Minibinder substitutions against a Microbacteriaceae HNH endonuclease

The starting design is an 83-residue minibinder that meets its target with its second helix, the following loop and the beginning of its third helix. The target is an HNH endonuclease from Microbacteriaceae, or possibly one domain of it.

Target sequence: MTPPTPRVRRLTYERDGFACVTCRATENLEWQHRESSGHGGRGKKAPKLTPADGMTTCETCNPRYEGDLQAKALRCGWKLRRNRQMSSHDIPYFSAGTESWWLPDILGGRRPIREELALELIEAAGGLYSKGAA

Starting design: MFDWEEFKREAREGILEALRAAREGGDAAEYLLAFYLNEVPDEIDITPAEALRILEESLAENGDDEEAVAEAILRKIRRRYEQ

Predicted starting complex, target first:
């Protein structure tokens, strides 16, 4: 997976108030790719990263997205399933720091969004709606 | 020690690549913003709002002339850097 540039990393951290979106820790922050790519990449035309492709996390929470927090990360928009017609900037996320939902943009901004609509968009993006997929 | 000539040479290719991608479909401004986010180093202290303005102005002034767009973008970036 391609690492973020310093500018993308900084804009993401600024968007999130330099705090982990999951637990609000301010130390040892890491940039988390919301969508995991397959090995070998998806070809040369893979989009360049923007702040909307990342989450500000701490070193404690980041690995838990692949473990005990995986389901919650998908429901909170911290992780995204690959595919679909939706871009990362179409998919909201929950911030523990603000206790509210946000829709990120490609320039490191964000705007508030109601929880009901945010959850509808996450479901549309293919979150943990397993009953329809099975 | 920032090497403007090295940046300019590499950035020109990135801008032209973004414009080429936009011709195949999509919004030229969006592709150029991705260029800014990923190809303009931190030594060039341009905010996202300033970058958007530079890109939109350059597209508006030069239309489909990709070389002219790229030259205008680089000239405006240099002007901001020298401030």
């Amino acid at each position: 997976m391609t690492p973020p540039t310093p500018r993308v990393r900084r804009l993401t951290y600024e968007r999130d108030g330099f705090a982990c979106v999951t637990c609000r820790a301010t130390e040892n922050l890491e940039w988390q790719h919301r969508e995991s790519s397959g090995h070998g990449g998806r070809g040369k035309k893979a989009p360049k990263l923007t702040p909307a492709d990342g989450m500000t996390t701490c070193e404690t929470c980041n690995p838990r997205y692949e473990g005990d927090l995986q389901a919650k990360a998908l429901r909170c928009g911290w992780k995204l399933r690959r595919n679909r017609q939706m871009s990362s900037h179409d998919i909201p996320y929950f911030s523990a720091g603000t206790e509210s939902w946000w829709l990120p943009d490609i320039l490191g901004g964000r705007r508030p969004i109601r929880e009901e609509l945010a959850l509808e968009l996450i479901e549309a993006a293919g979150g943990l709606y397993s009953k329809g997929a099975a | 020690m920032f090497d403007w000539e090295e940046f300019k040479r590499e950035a020109r290719e990135g801008i032209l690549e973004a414009l080429r991608a936009a011709r195949e479909g999509g919004d030229a401004a969006e592709y150029l913003l991705a260029f800014y986010l990923n190809e303009v180093p931190d030594e060039i202290d341009i905010t996202p709002a300033e970058a958007l303005r530079i890109l939109e102005e350059s597209l508006a002034e030069n239309g489909d002339d990709e070389e002219a767009v790229a030259e205008a973008i680089l000239r405006k970036i240099r002007r901001r850097y020298e401030q």

On the binder's second helix, L33 rests against target I106 and L107, and Y36 lies along target R7 and hydrogen bonds to it. Binder L37 contacts target T50 and P51, and its backbone hydrogen bonds to target T5. Binder N38 sits against target T5 and K48 and hydrogen bonds to the backbone of target L49, while binder E39 also touches K48. In the binder's loop, the backbones of V40 and I44 hydrogen bond to target R7, and D42 forms a salt bridge with target R10. On the third helix, binder P48 meets target L11 and L107.

All structures and outcomes here come from computation, and none has been measured. Each trial changes binder residues in the best design so far, called the template, and is compared with it.

Trial 1. L33→A, in the second helix, is predicted to weaken binding. The leucine lies against target I106 and L107, whereas the alanine variant cannot be placed on the target with confidence. In this starting context, shortening the side chain may remove nonpolar contact that helps seat the helix. The starting design remains the template.

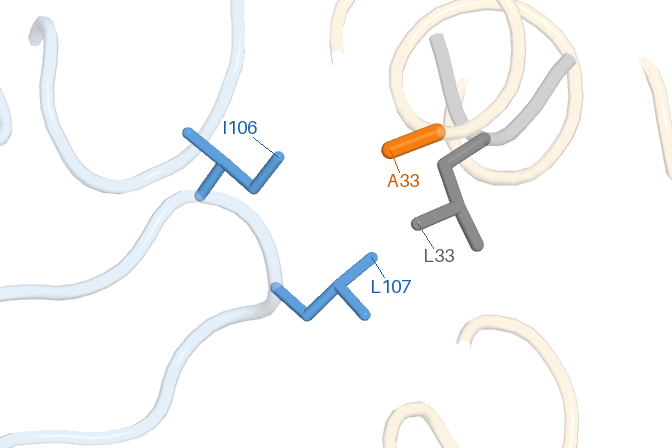
L33→A beside target I106 and L107, with the old side chain in gray, the new one in orange and target residues in blue. Here and below, any dashes link polar atoms that lie close in one sampled model; the description keeps to bonds found in a majority of the models.

Trial 2. With D42→L in the loop and L55→I in the third helix, predicted affinity is higher. Position 42 gives up its salt bridge with target R10, and the leucine instead lies against target P6, R7 and R10. The backbones of binder P41 and I46 also gain hydrogen bonds to R7. Position 55 makes no lasting target contact before or after. A proline ring and the aliphatic stems of two arginines can offer a leucine a good nonpolar surface, but the two substitutions are not tested separately, so neither can take the credit. Both enter the template.

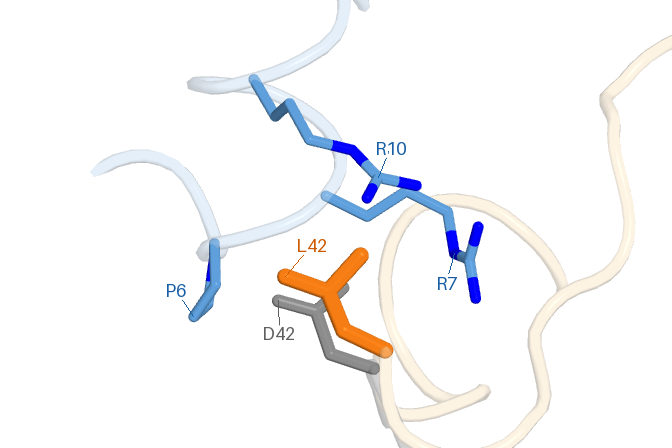
D42→L with target P6, R7 and R10.

Trial 3. The pair E30→V, in the second helix, and I44→F, in the loop, is computed to be strongly unfavorable. In the template, E30 only grazes target I106, and I44 hydrogen bonds to target R7 through its backbone. The variant has no reliable placement. Losing a surface charge or crowding the loop could each matter, and this trial cannot separate them. Neither substitution is kept.

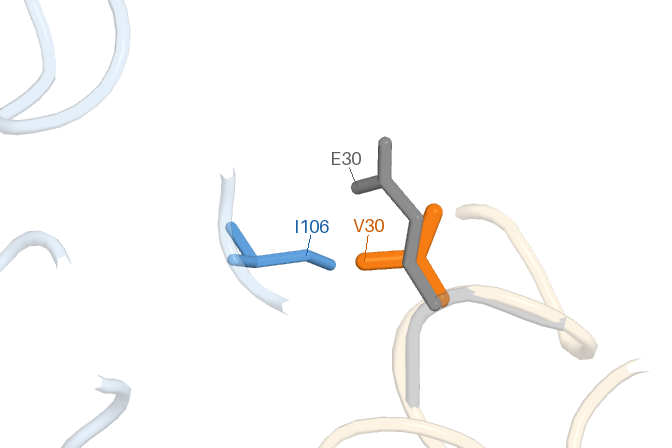
E30→V near target I106, with the variant overlaid on the earlier design's pose.

Trial 4. Y36→F makes the modelled interaction much weaker. The ring still lies along target R7, but without the hydroxyl the hydrogen bond is gone, and binder L42 loses contact with target P6. New contacts from binder E30, L37 and E39 to target I106, R7 and K48, respectively, do not compensate. The hydroxyl probably helps hold R7 where the binder's loop can engage it. Tyrosine stays.

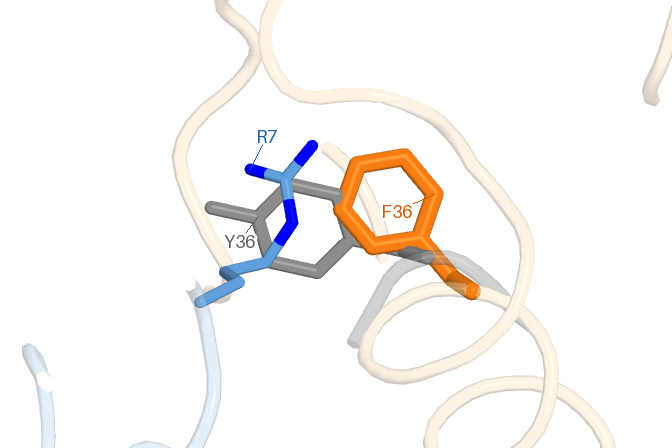
Y36→F next to target R7.

Trial 5. With E30→L, the design is predicted to bind far more weakly. The glutamate makes only marginal contact with target I106, and although leucine might seem a natural partner for an isoleucine, no dependable pose emerges. So slight a contact does not explain so large a loss. The template keeps E30.

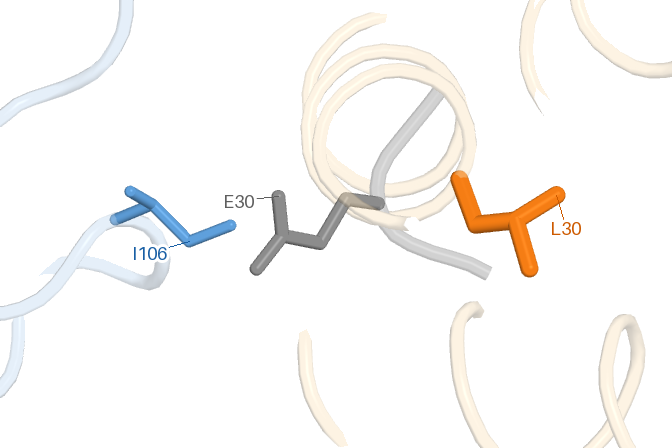
E30→L near target I106, with the variant superimposed on the earlier design's pose.

Trial 6. Predicted affinity is much lower with P41→A and L42→R together in the loop. In the template, the backbone of P41 hydrogen bonds to target R7, and L42 covers target P6, R7 and R10. The variant's position on the target is uncertain. Alanine may loosen the loop, and arginine would bring positive charge up against two target arginines, but their separate effects are unknown. Both are dropped.

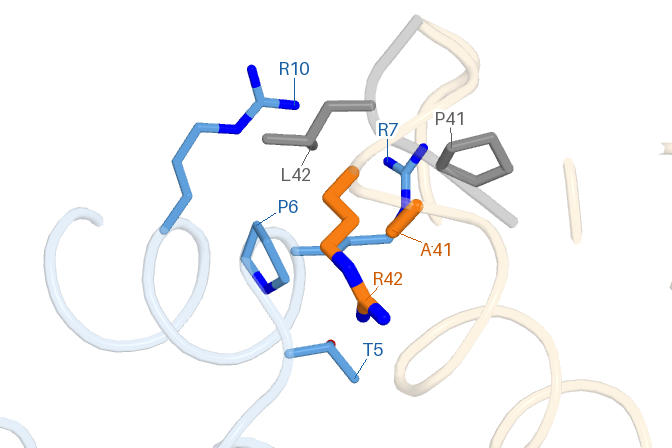
P41→A and L42→R with target T5, P6, R7 and R10, the variant set onto the earlier design's pose.

Trial 7. N38→D, near the end of the second helix, is predicted to weaken binding greatly. The asparagine touches target T5 and K48 and hydrogen bonds to the backbone of target L49; with aspartate, the complex is not confidently modelled. The two side chains have nearly the same shape, but a carboxylate cannot donate a hydrogen bond. If the partner is the L49 carbonyl, that would explain the loss. The template is unchanged.

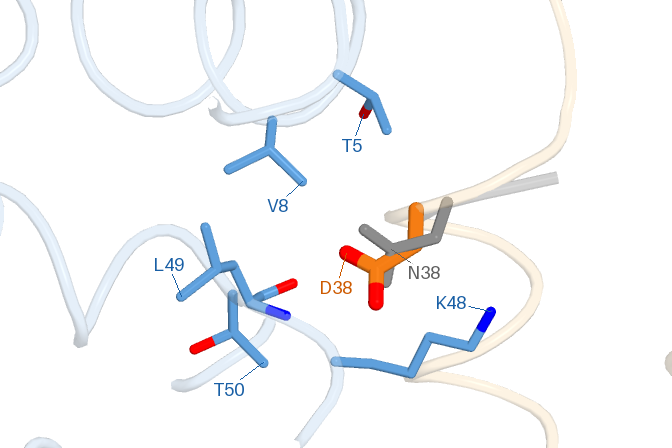
N38→D among target T5, V8, K48, L49 and T50, with the variant overlaid on the earlier design's pose.

Trial 8. N38→E is also computed to be highly unfavorable. In place of the asparagine's contacts with target T5, K48 and L49, there is no trustworthy pose. Extra reach does not rescue an acidic side chain, even with target K48 nearby as a possible charge partner, which again suggests a need for a neutral donor. The substitution is discarded.

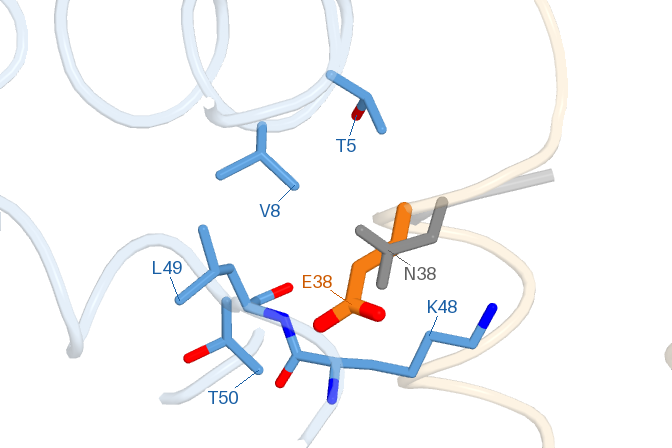
N38→E among target T5, V8, K48, L49 and T50, shown on the earlier design's pose.

Trial 9. L33→A, now made in a template carrying L42 and I55, is predicted to strengthen binding. Here the leucine contacts only target L107, and alanine keeps that contact. Binder Y36 and L37 also gain contact with L107, and binder E30 settles against target I106. The opposite result in trial 1 suggests that context matters: with the loop more firmly attached, a small side chain may let the helix fit more closely. A33 joins the template.

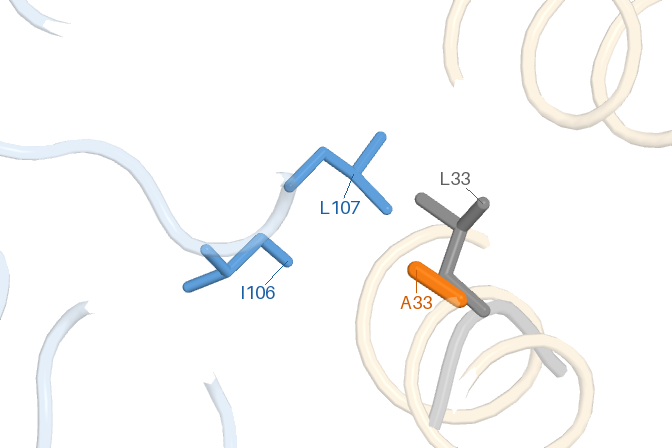
L33→A with target I106 and L107.

Trial 10. The modelled interaction gets far weaker with V40→Y, at the start of the loop. The valine hydrogen bonds to target R7 through its backbone, while the tyrosine variant has no well-defined placement. Tyrosine has the same backbone groups, so the likely problem is that its bulk disturbs the loop's shape around R7. Valine is retained.

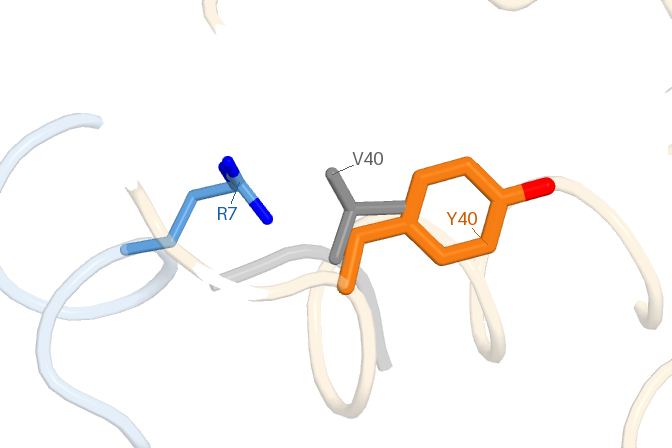
V40→Y near target R7.

Trial 11. With N38→Q, the design is predicted to bind more tightly. Glutamine keeps the contact with target K48 and the hydrogen bond to the target's L49 backbone, though it no longer touches target T5. Elsewhere, binder L42 gains contact with target R10, while binder E30 leaves target I106 and binder E39 loses a salt bridge to K48. These shifts do not clearly explain the gain, but the longer amide may reach L49 with better geometry. Glutamate has the same length and fares poorly, which points to the amide itself. Q38 is carried forward.

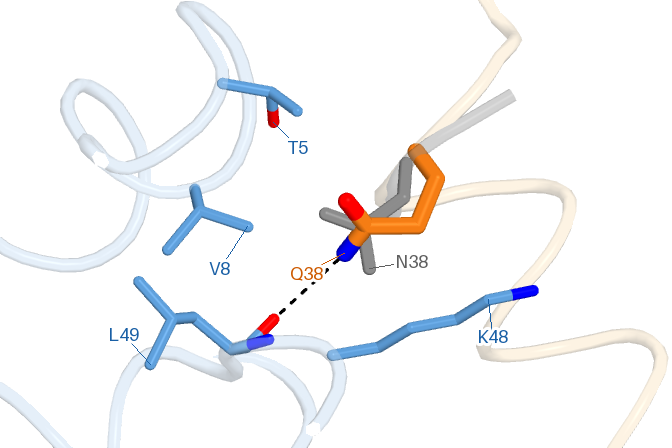
N38→Q with target T5, V8, K48 and L49.

Trial 12. Y36→F, repeated in the current template, gives a much lower predicted affinity. The tyrosine now lies against both target R7 and L107 and still hydrogen bonds to R7. The phenylalanine variant cannot be reliably positioned. A large loss in two backgrounds supports the inference that the hydroxyl is needed as well as the ring. Y36 stays.

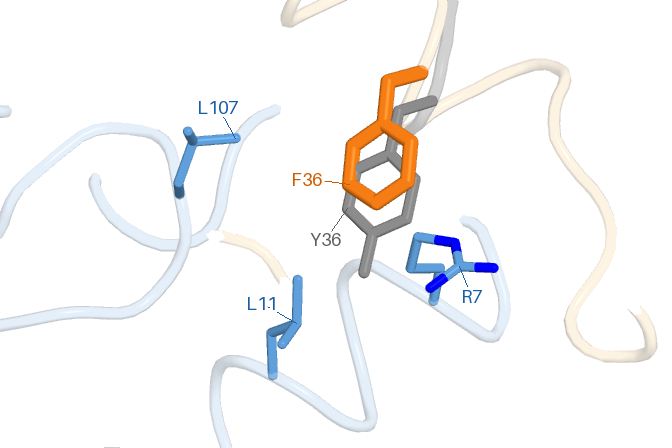
Y36→F with target R7, L11 and L107.

Trial 13. V40→P is computed to be very unfavorable. The valine's backbone hydrogen bond to target R7 gives way to an uncertain pose. Proline restricts backbone angles and here directly precedes binder P41, so, like tyrosine, it may distort the loop, though by rigidity instead of bulk. It is not adopted.

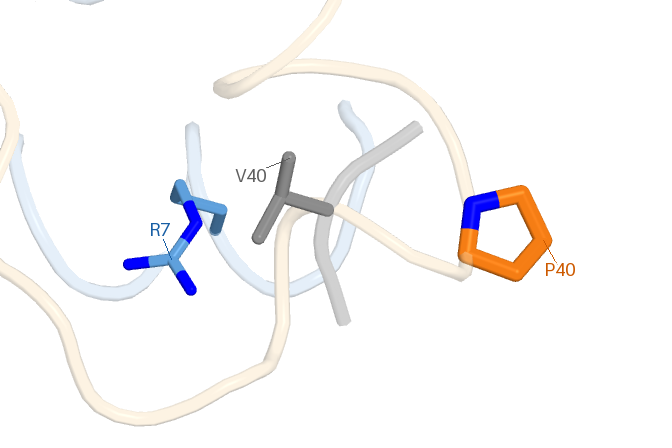
V40→P near target R7, with the variant overlaid on the earlier design's pose.

Trial 14. Q38→F is predicted to weaken binding sharply. The ring touches target V8, K48 and L49, but the glutamine's hydrogen bond to the L49 backbone disappears. Binder Y36 also loses target L107, and binder L37 loses target P51. Added nonpolar contact apparently cannot replace the hydrogen bond, and the ring may displace the helix. The template keeps glutamine.

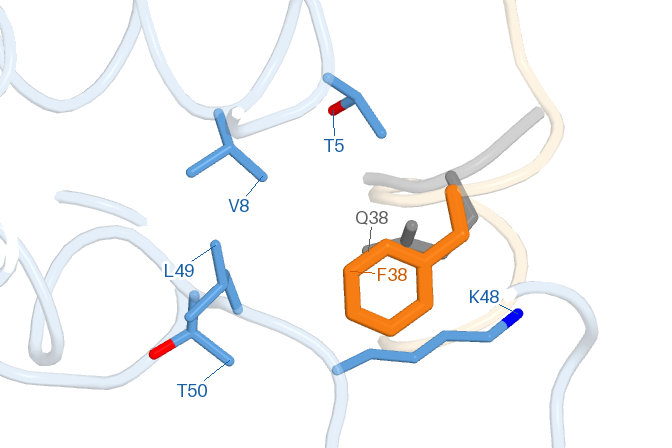
Q38→F with target T5, V8, K48, L49 and T50.

Trial 15. Combining Q38→V and V40→E leaves the modelled interaction much weaker. In the template, these positions hydrogen bond to target L49 and R7, respectively, and the variant has no convincing pose. Valine lacks a side-chain donor, and glutamate puts a charge in place of a compact nonpolar loop residue. Either could be responsible, and neither is kept.

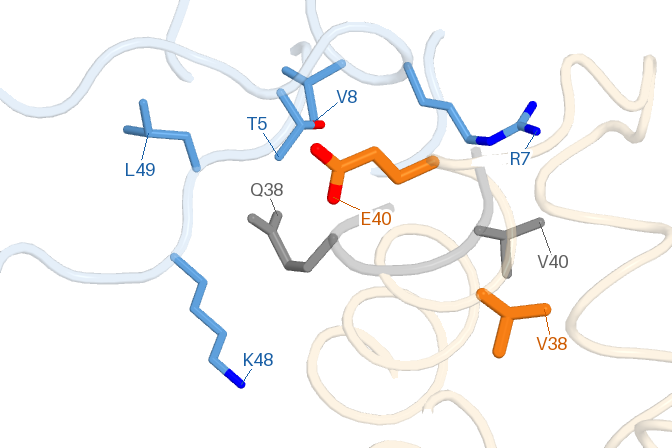
Q38→V and V40→E with target T5, R7, V8, K48 and L49, the variant set onto the earlier design's pose.

Trial 16. With I44→F alone, the design is predicted to bind much more weakly. The isoleucine's backbone hydrogen bonds to target R7, whereas the phenylalanine makes no persistent target contact. The larger ring probably reshapes the loop and draws its backbone away. This substitution may therefore have contributed to the loss in trial 3. The template retains I44.

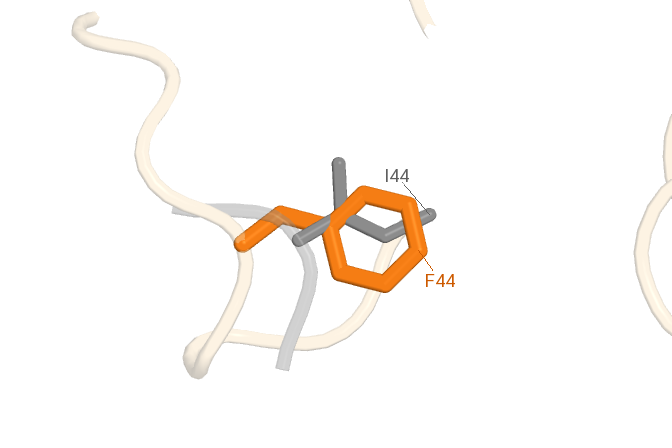
I44→F, with the old binder overlaid on the new pose and no target residue close enough to be drawn.

The best design overall is the one from trial 11, carrying L33→A, N38→Q, D42→L and L55→I. Its interface is confidently modelled, and its predicted affinity is much higher than that of the starting design.

Final design: MFDWEEFKREAREGILEALRAAREGGDAAEYLAAFYLQEVPLEIDITPAEALRIIEESLAENGDDEEAVAEAILRKIRRRYEQ

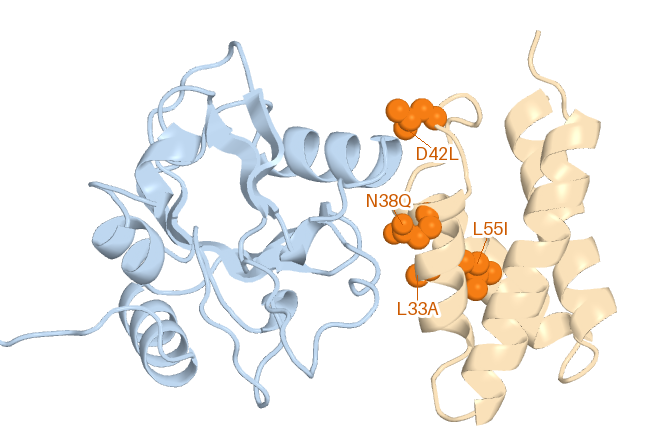
The whole final complex, with the target in pale blue, the binder in pale orange and side chains that differ from the start as orange spheres.

Against this target, the predictions favor a binder built around target R7. Binder Y36 supplies a ring and a hydroxyl, and the backbones of V40, P41, I44 and I46 add hydrogen bonds. The loop does best with its valine at 40 and isoleucine at 44, probably because they preserve its shape. Leucine at 42 fits against target P6, R7 and R10, although its benefit is seen only together with I55.

On either side of this center, the predictions favor a neutral amide at binder position 38, preferably glutamine, to reach the target's L49 backbone, and nonpolar contact around target L107 from binder Y36, L37, P48 and L52. Binder L37 also meets target V8, T50 and P51, and binder P48 meets target L11. Alanine is preferred at 33, but only in the background with L42 and I55. The substitutions predicted to be worth avoiding are phenylalanine at 36 or 44, acidic residues or phenylalanine at 38, tyrosine or proline at 40, and leucine at 30.